# Designing a minibinder against a Peregrinibacteria four-helix bundle

The target is a four-helix bundle protein from Candidatus Peregrinibacteria, possibly one domain of a longer chain. Every structure and binding effect here is predicted, and none comes from a measurement.

Target sequence: MAFASFEDIEAWKEARSLMRLVRKFTKRAVAKKDWAWADQISRATVSIMANIAEGNDATTNPEFIMFLGYAKRSAAEVRSLLYPGLDDGYVLEKEFEEASAMTKKIGAQLAKLMRYLHEHTKPNRIGTSKPATPLPSYQATNISCN

Starting binder, 82 residues: DAVERFREVIREAKRAGVPGAERAEEFLEALEAALKQVKGNPSAREELRKSIRRLRRRLRRRLRRLRRREEGGEEEEEEEEE

Folding the sequences together gives this model.
Amino acid sequence: MAFASFEDIEAWKEARSLMRLVRKFTKRAVAKKDWAWADQISRATVSIMANIAEGNDATTNPEFIMFLGYAKRSAAEVRSLLYPGLDDGYVLEKEFEEASAMTKKIGAQLAKLMRYLHEHTKPNRIGTSKPATPLPSYQATNISCN
Amino acid sequence: DAVERFREVIREAKRAGVPGAERAEEFLEALEAALKQVKGNPSAREELRKSIRRLRRRLRRRLRRLRRREEGGEEEEEEEEE
């Protein structure tokens, strides 16, 4: 039984909505032969959904947190890619504001879930006899939960 | 083909009563829809295929463990080392 089932689906729903908006941007980029940018932002956007799905299938909270960290990083990558999209005319100013806000909301939702999982780690969830693997985000000096 | 291979493992898992098989089906349907959204984006499609393959391997591992238990399994302990 997953402890955090799809009740955290809001970030996943936001990522799905972001995908639809990004598709408008990628169509414009492809029309101007910028296939690399279109592929990069599409990959980053789907990575959010994929990592949430894989994290939800995880057997331990530390593993779930790891996947959510990857998803959060992918949301930041999408936000970063919006800037060259705006500069090159693939993303309109209003769309930039909308998509940027969506990526920030996704990141905040993921950070909140990661904090919850960290604070509510259950040693007996699925045989926790293995030592906890150090999580990359917890060993870095820049661990922050917004 | 990554979708079809996962679907086949899901069918086997559902017949065998593996916990989580229905949820795996929900994830596959969602990832399949995402694949349609990114046609013509090879990196995005490969990212999704990698995710589908990883989920399939996890479900297959659970199925093998269940079958081993039902067969009174003794023999399969060393396969997990590879």

The site is mostly helical. It includes the target's nonpolar W12, M19, V46, M49, A50 and A53, polar S42 and N56, basic R16, R23 and R43, and acidic D39, E54, D57 and E63. The binder meets it with helix 2, helix 3 and the loop between them. Each mutant is built on, and compared with, the parent sequence, meaning the best design so far.

## The contact faces of helices 2 and 3

By the model's reckoning, S43D is a weaker binder than the parent sequence. The binder's S43, early in helix 3, hydrogen-bonds to the target's D39, and the mutant has no reliable placement. Aspartate probably trades that bond for repulsion between carboxylates.

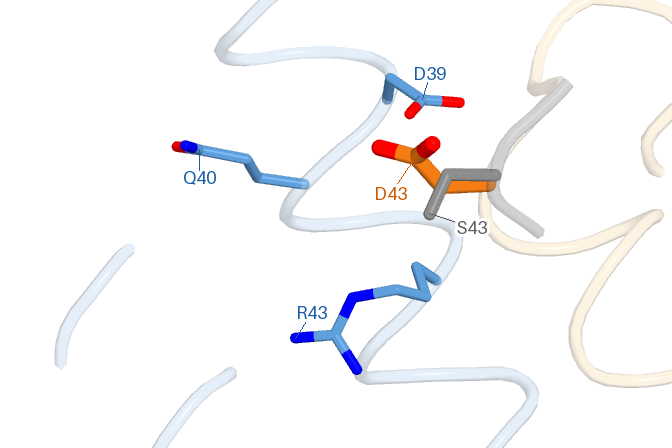
S43D overlaid on the earlier pose near target D39 and R43, with the old side chain gray, the new one orange and target residues blue. Only one of the repeated predictions is pictured each time, with dashes for its possible hydrogen bonds; the text counts only contacts that most of the models share.

Computationally, the binder carrying L55K compares unfavorably with the parent sequence. Its helix 3 leucine rests against the target's E54 and D57, so lysine might look like a good partner, yet no dependable complex emerges. The leucine's nonpolar packing may matter more than an extra charge.

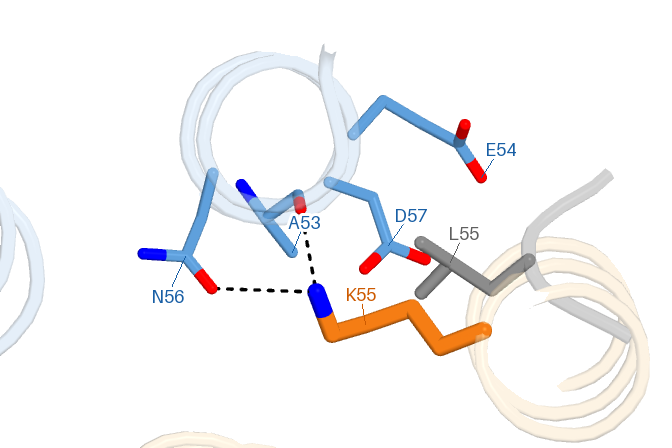
L55K beside target A53, E54, N56 and D57.

A30L+Q37L+S43G+L66F seems to enhance predicted affinity, and becomes the parent sequence. On helix 2, L30 keeps the alanine's contact with target W12, and L37 keeps the glutamine's with target M19, each plausibly offering more nonpolar surface. Binder G43 gives up the hydrogen bond to target D39 and makes one through its backbone to target R43. Binder position 66 has no lasting contact either way. With the four arriving together, none can take the credit alone.

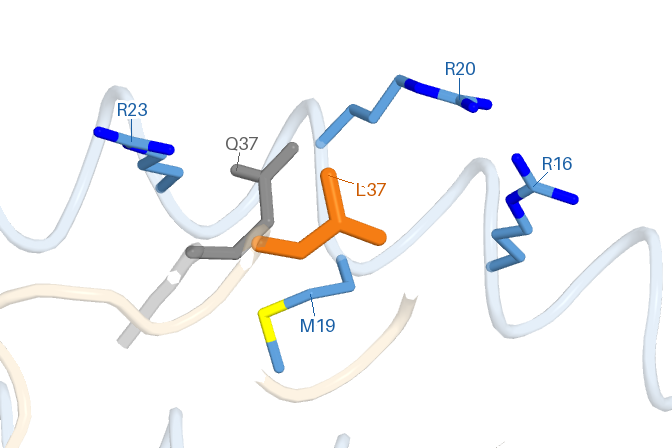
Q37L among target R16, M19, R20 and R23.

For L55D, the model gives severely impaired binding. The leucine's packing against target E54 and D57 gives way to an uncertain pose. Both charges have now fared poorly here, and aspartate likely does worse because it also puts an acid beside other acids.

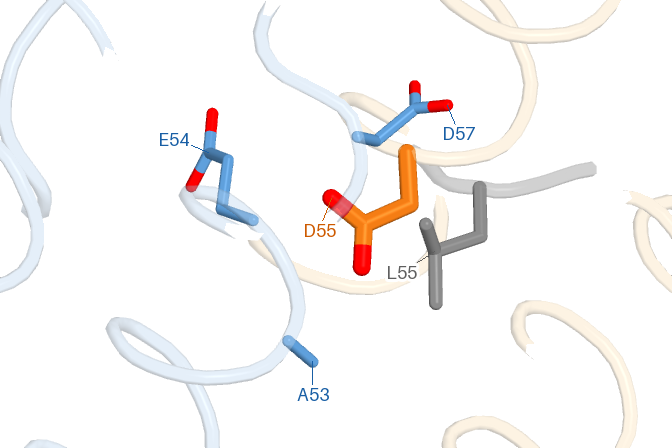
L55D beside target A53, E54 and D57.

## Along helix 2 and the acidic patch

The model rates E26Y+A34G+R58L+R65E a much weaker binder than the parent sequence, and cannot place it with confidence. Binder E26 and R65 have no stable contacts to lose. However, A34 on helix 2 lies against target M49, and R58 on helix 3 forms salt bridges with target D57 and E63. Glycine removes a methyl group and tends to loosen helices, while leucine cannot pair with acids, so either could be responsible.

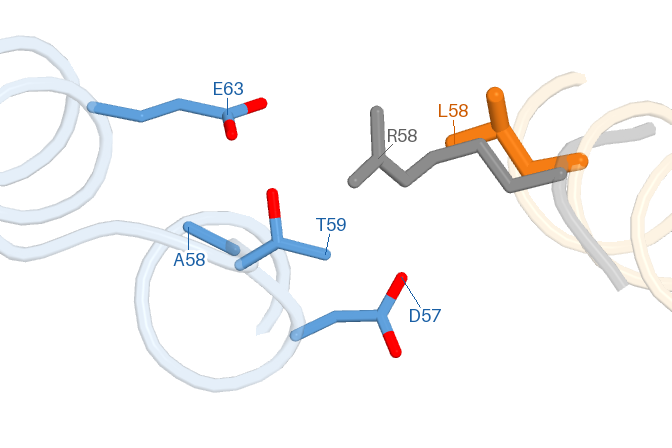
R58L overlaid on the earlier pose near target D57, T59 and E63.

With E26Y alone, computed binding is comparable to that of the parent sequence. The tyrosine reaches target W12, where the glutamate had no regular partner, and binder N41 gains a hydrogen bond to target D39. These additions bring no clear benefit, so E26 stays. The previous loss therefore probably involves the other three substitutions.

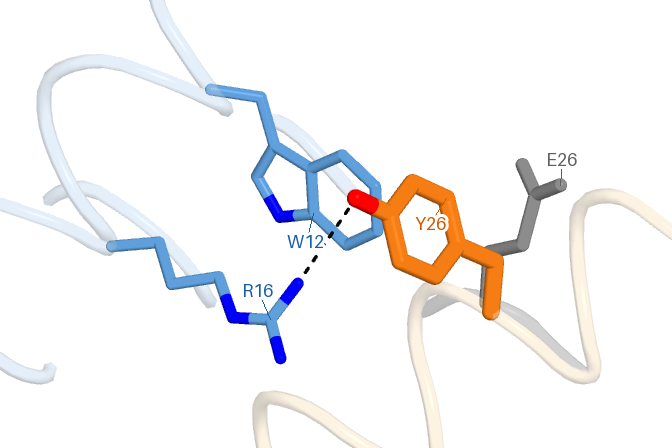
E26Y near target W12 and R16, with the old binder overlaid on the new pose.

F27L+L31N+K36I+L55I appears to cut predicted affinity sharply. In the parent sequence, binder F27 leans on target N56, L31 grazes target A53, K36 has no consistent partner, and L55 sits against target E54 and D57. The mutant's pose is unresolved. A polar residue at 31 or a β-branched one at 55 could disturb helix packing, but the effects cannot be separated.

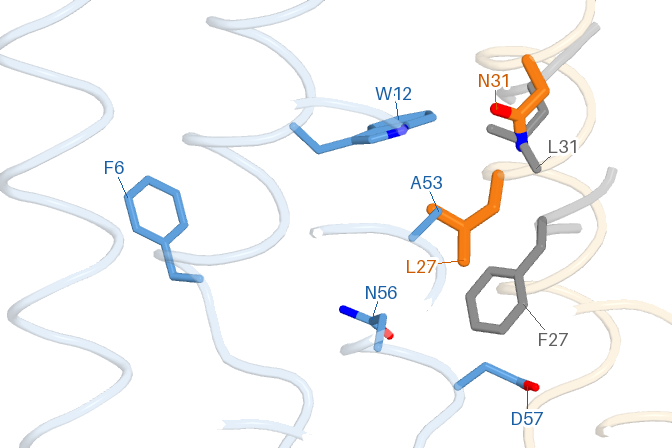
F27L and L31N near target F6, W12, A53, N56 and D57.

The model's verdict on R23M is impaired binding. The binder's R23, on helix 2, both lies against target N56 and hydrogen-bonds to it. Methionine keeps a long, flexible chain but lacks the charge and hydrogen-bond donors, which may be why no convincing pose is found.

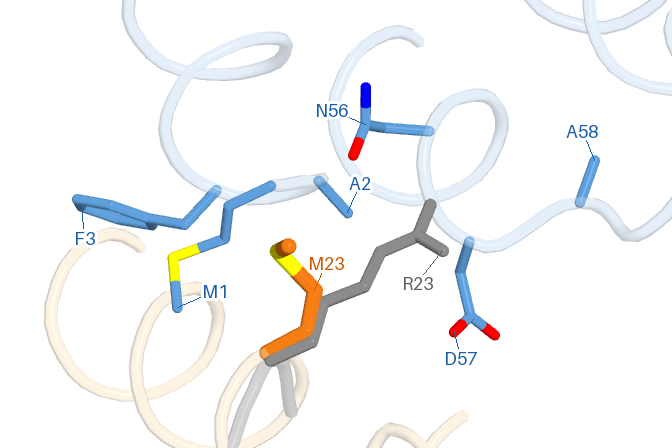
R23M overlaid on the earlier pose near target F3, N56 and D57.

R62Q also comes out as a weaker binder in the model. The binder's R62, a helical turn beyond R58, forms a salt bridge with target D57, whereas the mutant does not dock reliably. Glutamine is polar but shorter and neutral, which suggests that reach or positive charge matters here.

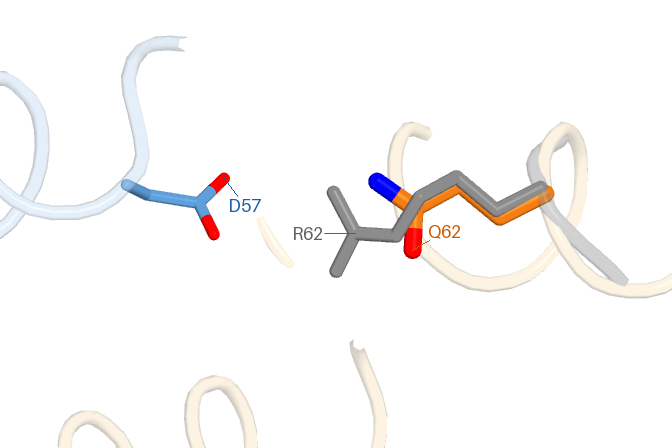
R62Q overlaid on the earlier pose beside target D57.

Computationally, the binder carrying F27Y performs about as well as the parent sequence. The phenylalanine contacts target N56. Tyrosine keeps that, extends to target I9, W12, I52 and A53, and hydrogen-bonds to target D8. As with E26Y, more contacts do not translate into a better prediction, and the substitution is not kept.

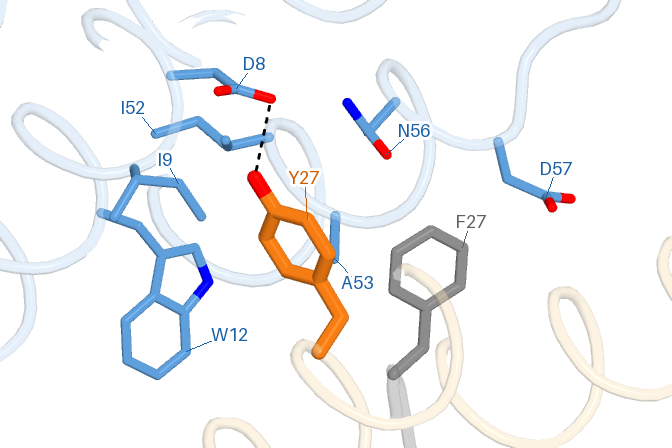
F27Y among target D8, I9, W12, I52, A53 and N56.

## Around the connecting loop

A44L seems to diminish modelled affinity greatly. The binder's A44, near the start of helix 3, nestles against target S42, and with leucine there the model finds no trustworthy arrangement. The likely reason is that the helices approach too closely for a larger side chain.

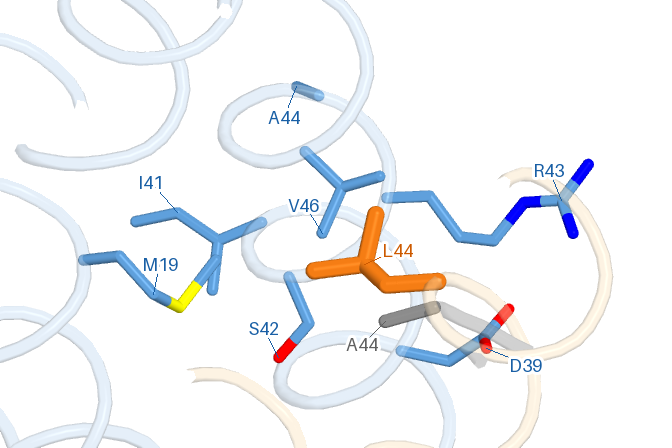
A44L overlaid on the earlier pose near target D39, S42, R43 and V46.

For N41D, the model gives improved binding, making this the new parent sequence. The binder's loop asparagine only brushes target A38 and S42, whereas aspartate hydrogen-bonds to that serine. The backbone of binder L37 also gains a hydrogen bond to target R23. These bonds apparently outweigh the like charge of nearby target D39, so an acid's effect in this area seems to depend on exactly where it sits.

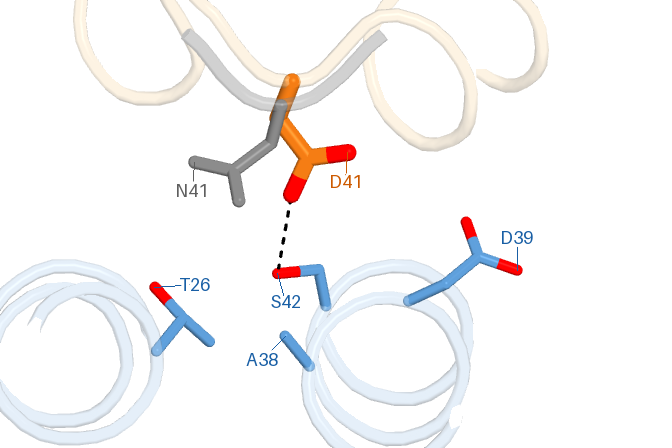
N41D near target T26, A38, D39 and S42.

## The W12 and N56 side of the site

By the model's reckoning, L30A is a far weaker binder than the parent sequence. It reverses one of the earlier substitutions, shrinking the binder leucine that packs against target W12, and the pose becomes uncertain. Alanine did touch W12 in the starting design, but in this background the indole seems to need a larger nonpolar partner.

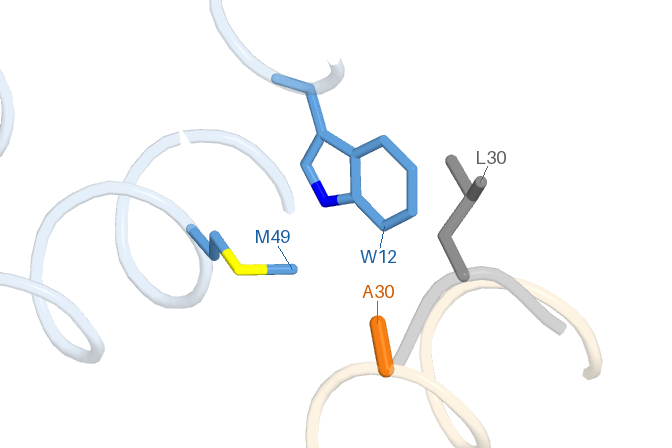
L30A beside target W12 and M49.

In the computation, the binder carrying F27S compares very favorably with the parent sequence, and replaces it. The phenylalanine here contacts target I9, W12, A53 and N56. Serine instead hydrogen-bonds to target N56 and the backbone of target A53, and the pose shifts. Binder L30 now reaches target A53, L31 meets target A50, and A33 meets target W12, while binder R23 loses its contacts with target S5 and D8. A small polar residue may let helix 2 settle in a way that neither aromatic ring allows.

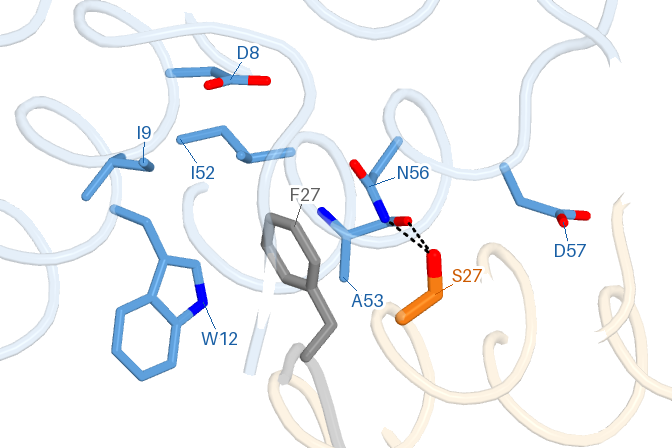
F27S among target I9, W12, A53 and N56.

E26D+K39Y+E47K+R58Q looks to reduce predicted affinity heavily, leaving no well-defined complex. In the parent sequence, binder E26 and K39 only skim target N56 and R23, respectively. Binder E47, though, forms a salt bridge with target R43, and binder R58 pairs with target D57 and E63 and bonds to the D57 backbone. Reversing the first charge and removing the second are the likeliest causes, although neither is tested alone.

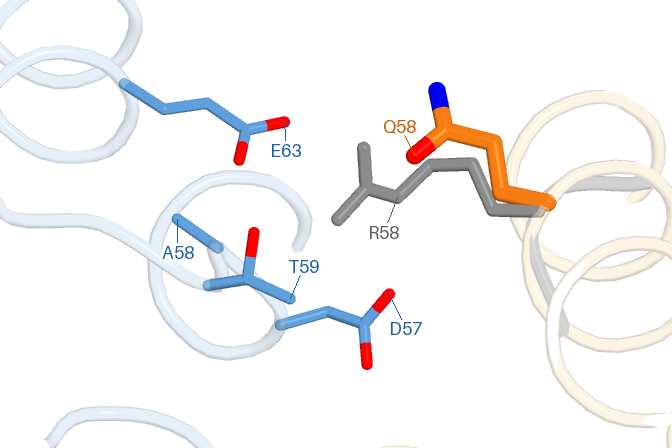
R58Q overlaid on the earlier pose near target D57, T59 and E63.

Model output for R23Y shows greatly impaired binding. The binder's arginine now only lightly touches target N56 and D57, and tyrosine finds no lasting partner. The pose moves, separating binder L30 from target A53 and L37 from target M49, and breaking binder D41's bond to target S42. The arginine's slight contacts do not explain so large a loss. Since methionine also fared poorly, its positive charge may help orient the binder.

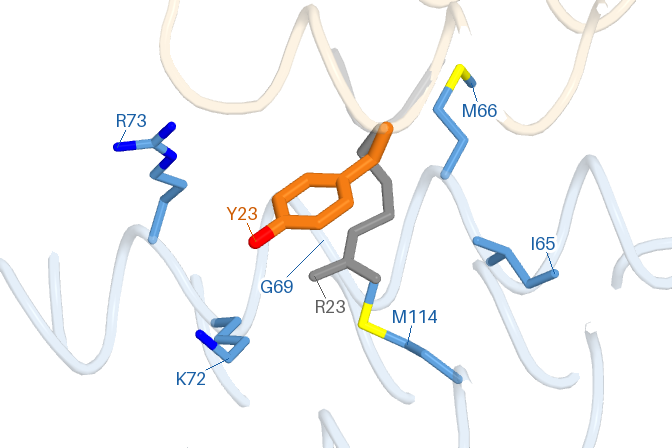
R23Y with target I65, M66, G69, K72 and R73, the old binder overlaid on the new pose.

## The interface as a whole

The best design carries F27S+A30L+Q37L+N41D+S43G+L66F. It is predicted to bind far better than the start, with a confidently modelled interface.

Final binder: DAVERFREVIREAKRAGVPGAERAEESLELLEAALKLVKGDPGAREELRKSIRRLRRRLRRRLRRFRRREEGGEEEEEEEEE

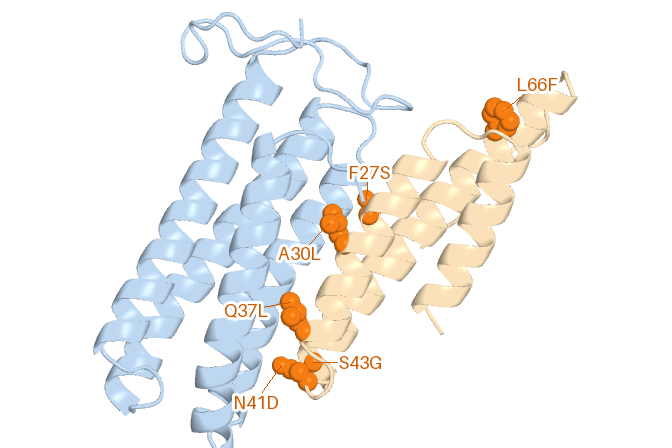
The final complex, with the target pale blue, the binder pale orange and side chains that differ from the start as orange spheres.

The predictions favor a nonpolar face on helix 2, where binder L30, L31, A33, A34 and L37, with V38 in the loop, cover target W12, M19, M49, A50 and A53. Within that face, single-substitution evidence supports the leucine at 30. They also favor a small hydrogen-bonding serine at binder position 27, against target A53 and N56, and an aspartate at 41 to bond with target S42.

On helix 3, the predictions favor a small A44, which joins L48 against target V46, and a leucine at 55. Complementary charges surround them: binder E47 pairs with target R43, while binder R54, R58 and R62 meet the acidic patch of target E54, D57 and E63. Of these pairs, only R62's is tested alone.

In the binder, the predictions argue against aspartate at 43, bulk at 44, either charge at 55, alanine at 30 and neutral replacements for R23 or R62. Tyrosine at 26 or 27 adds contacts without a clear predicted gain.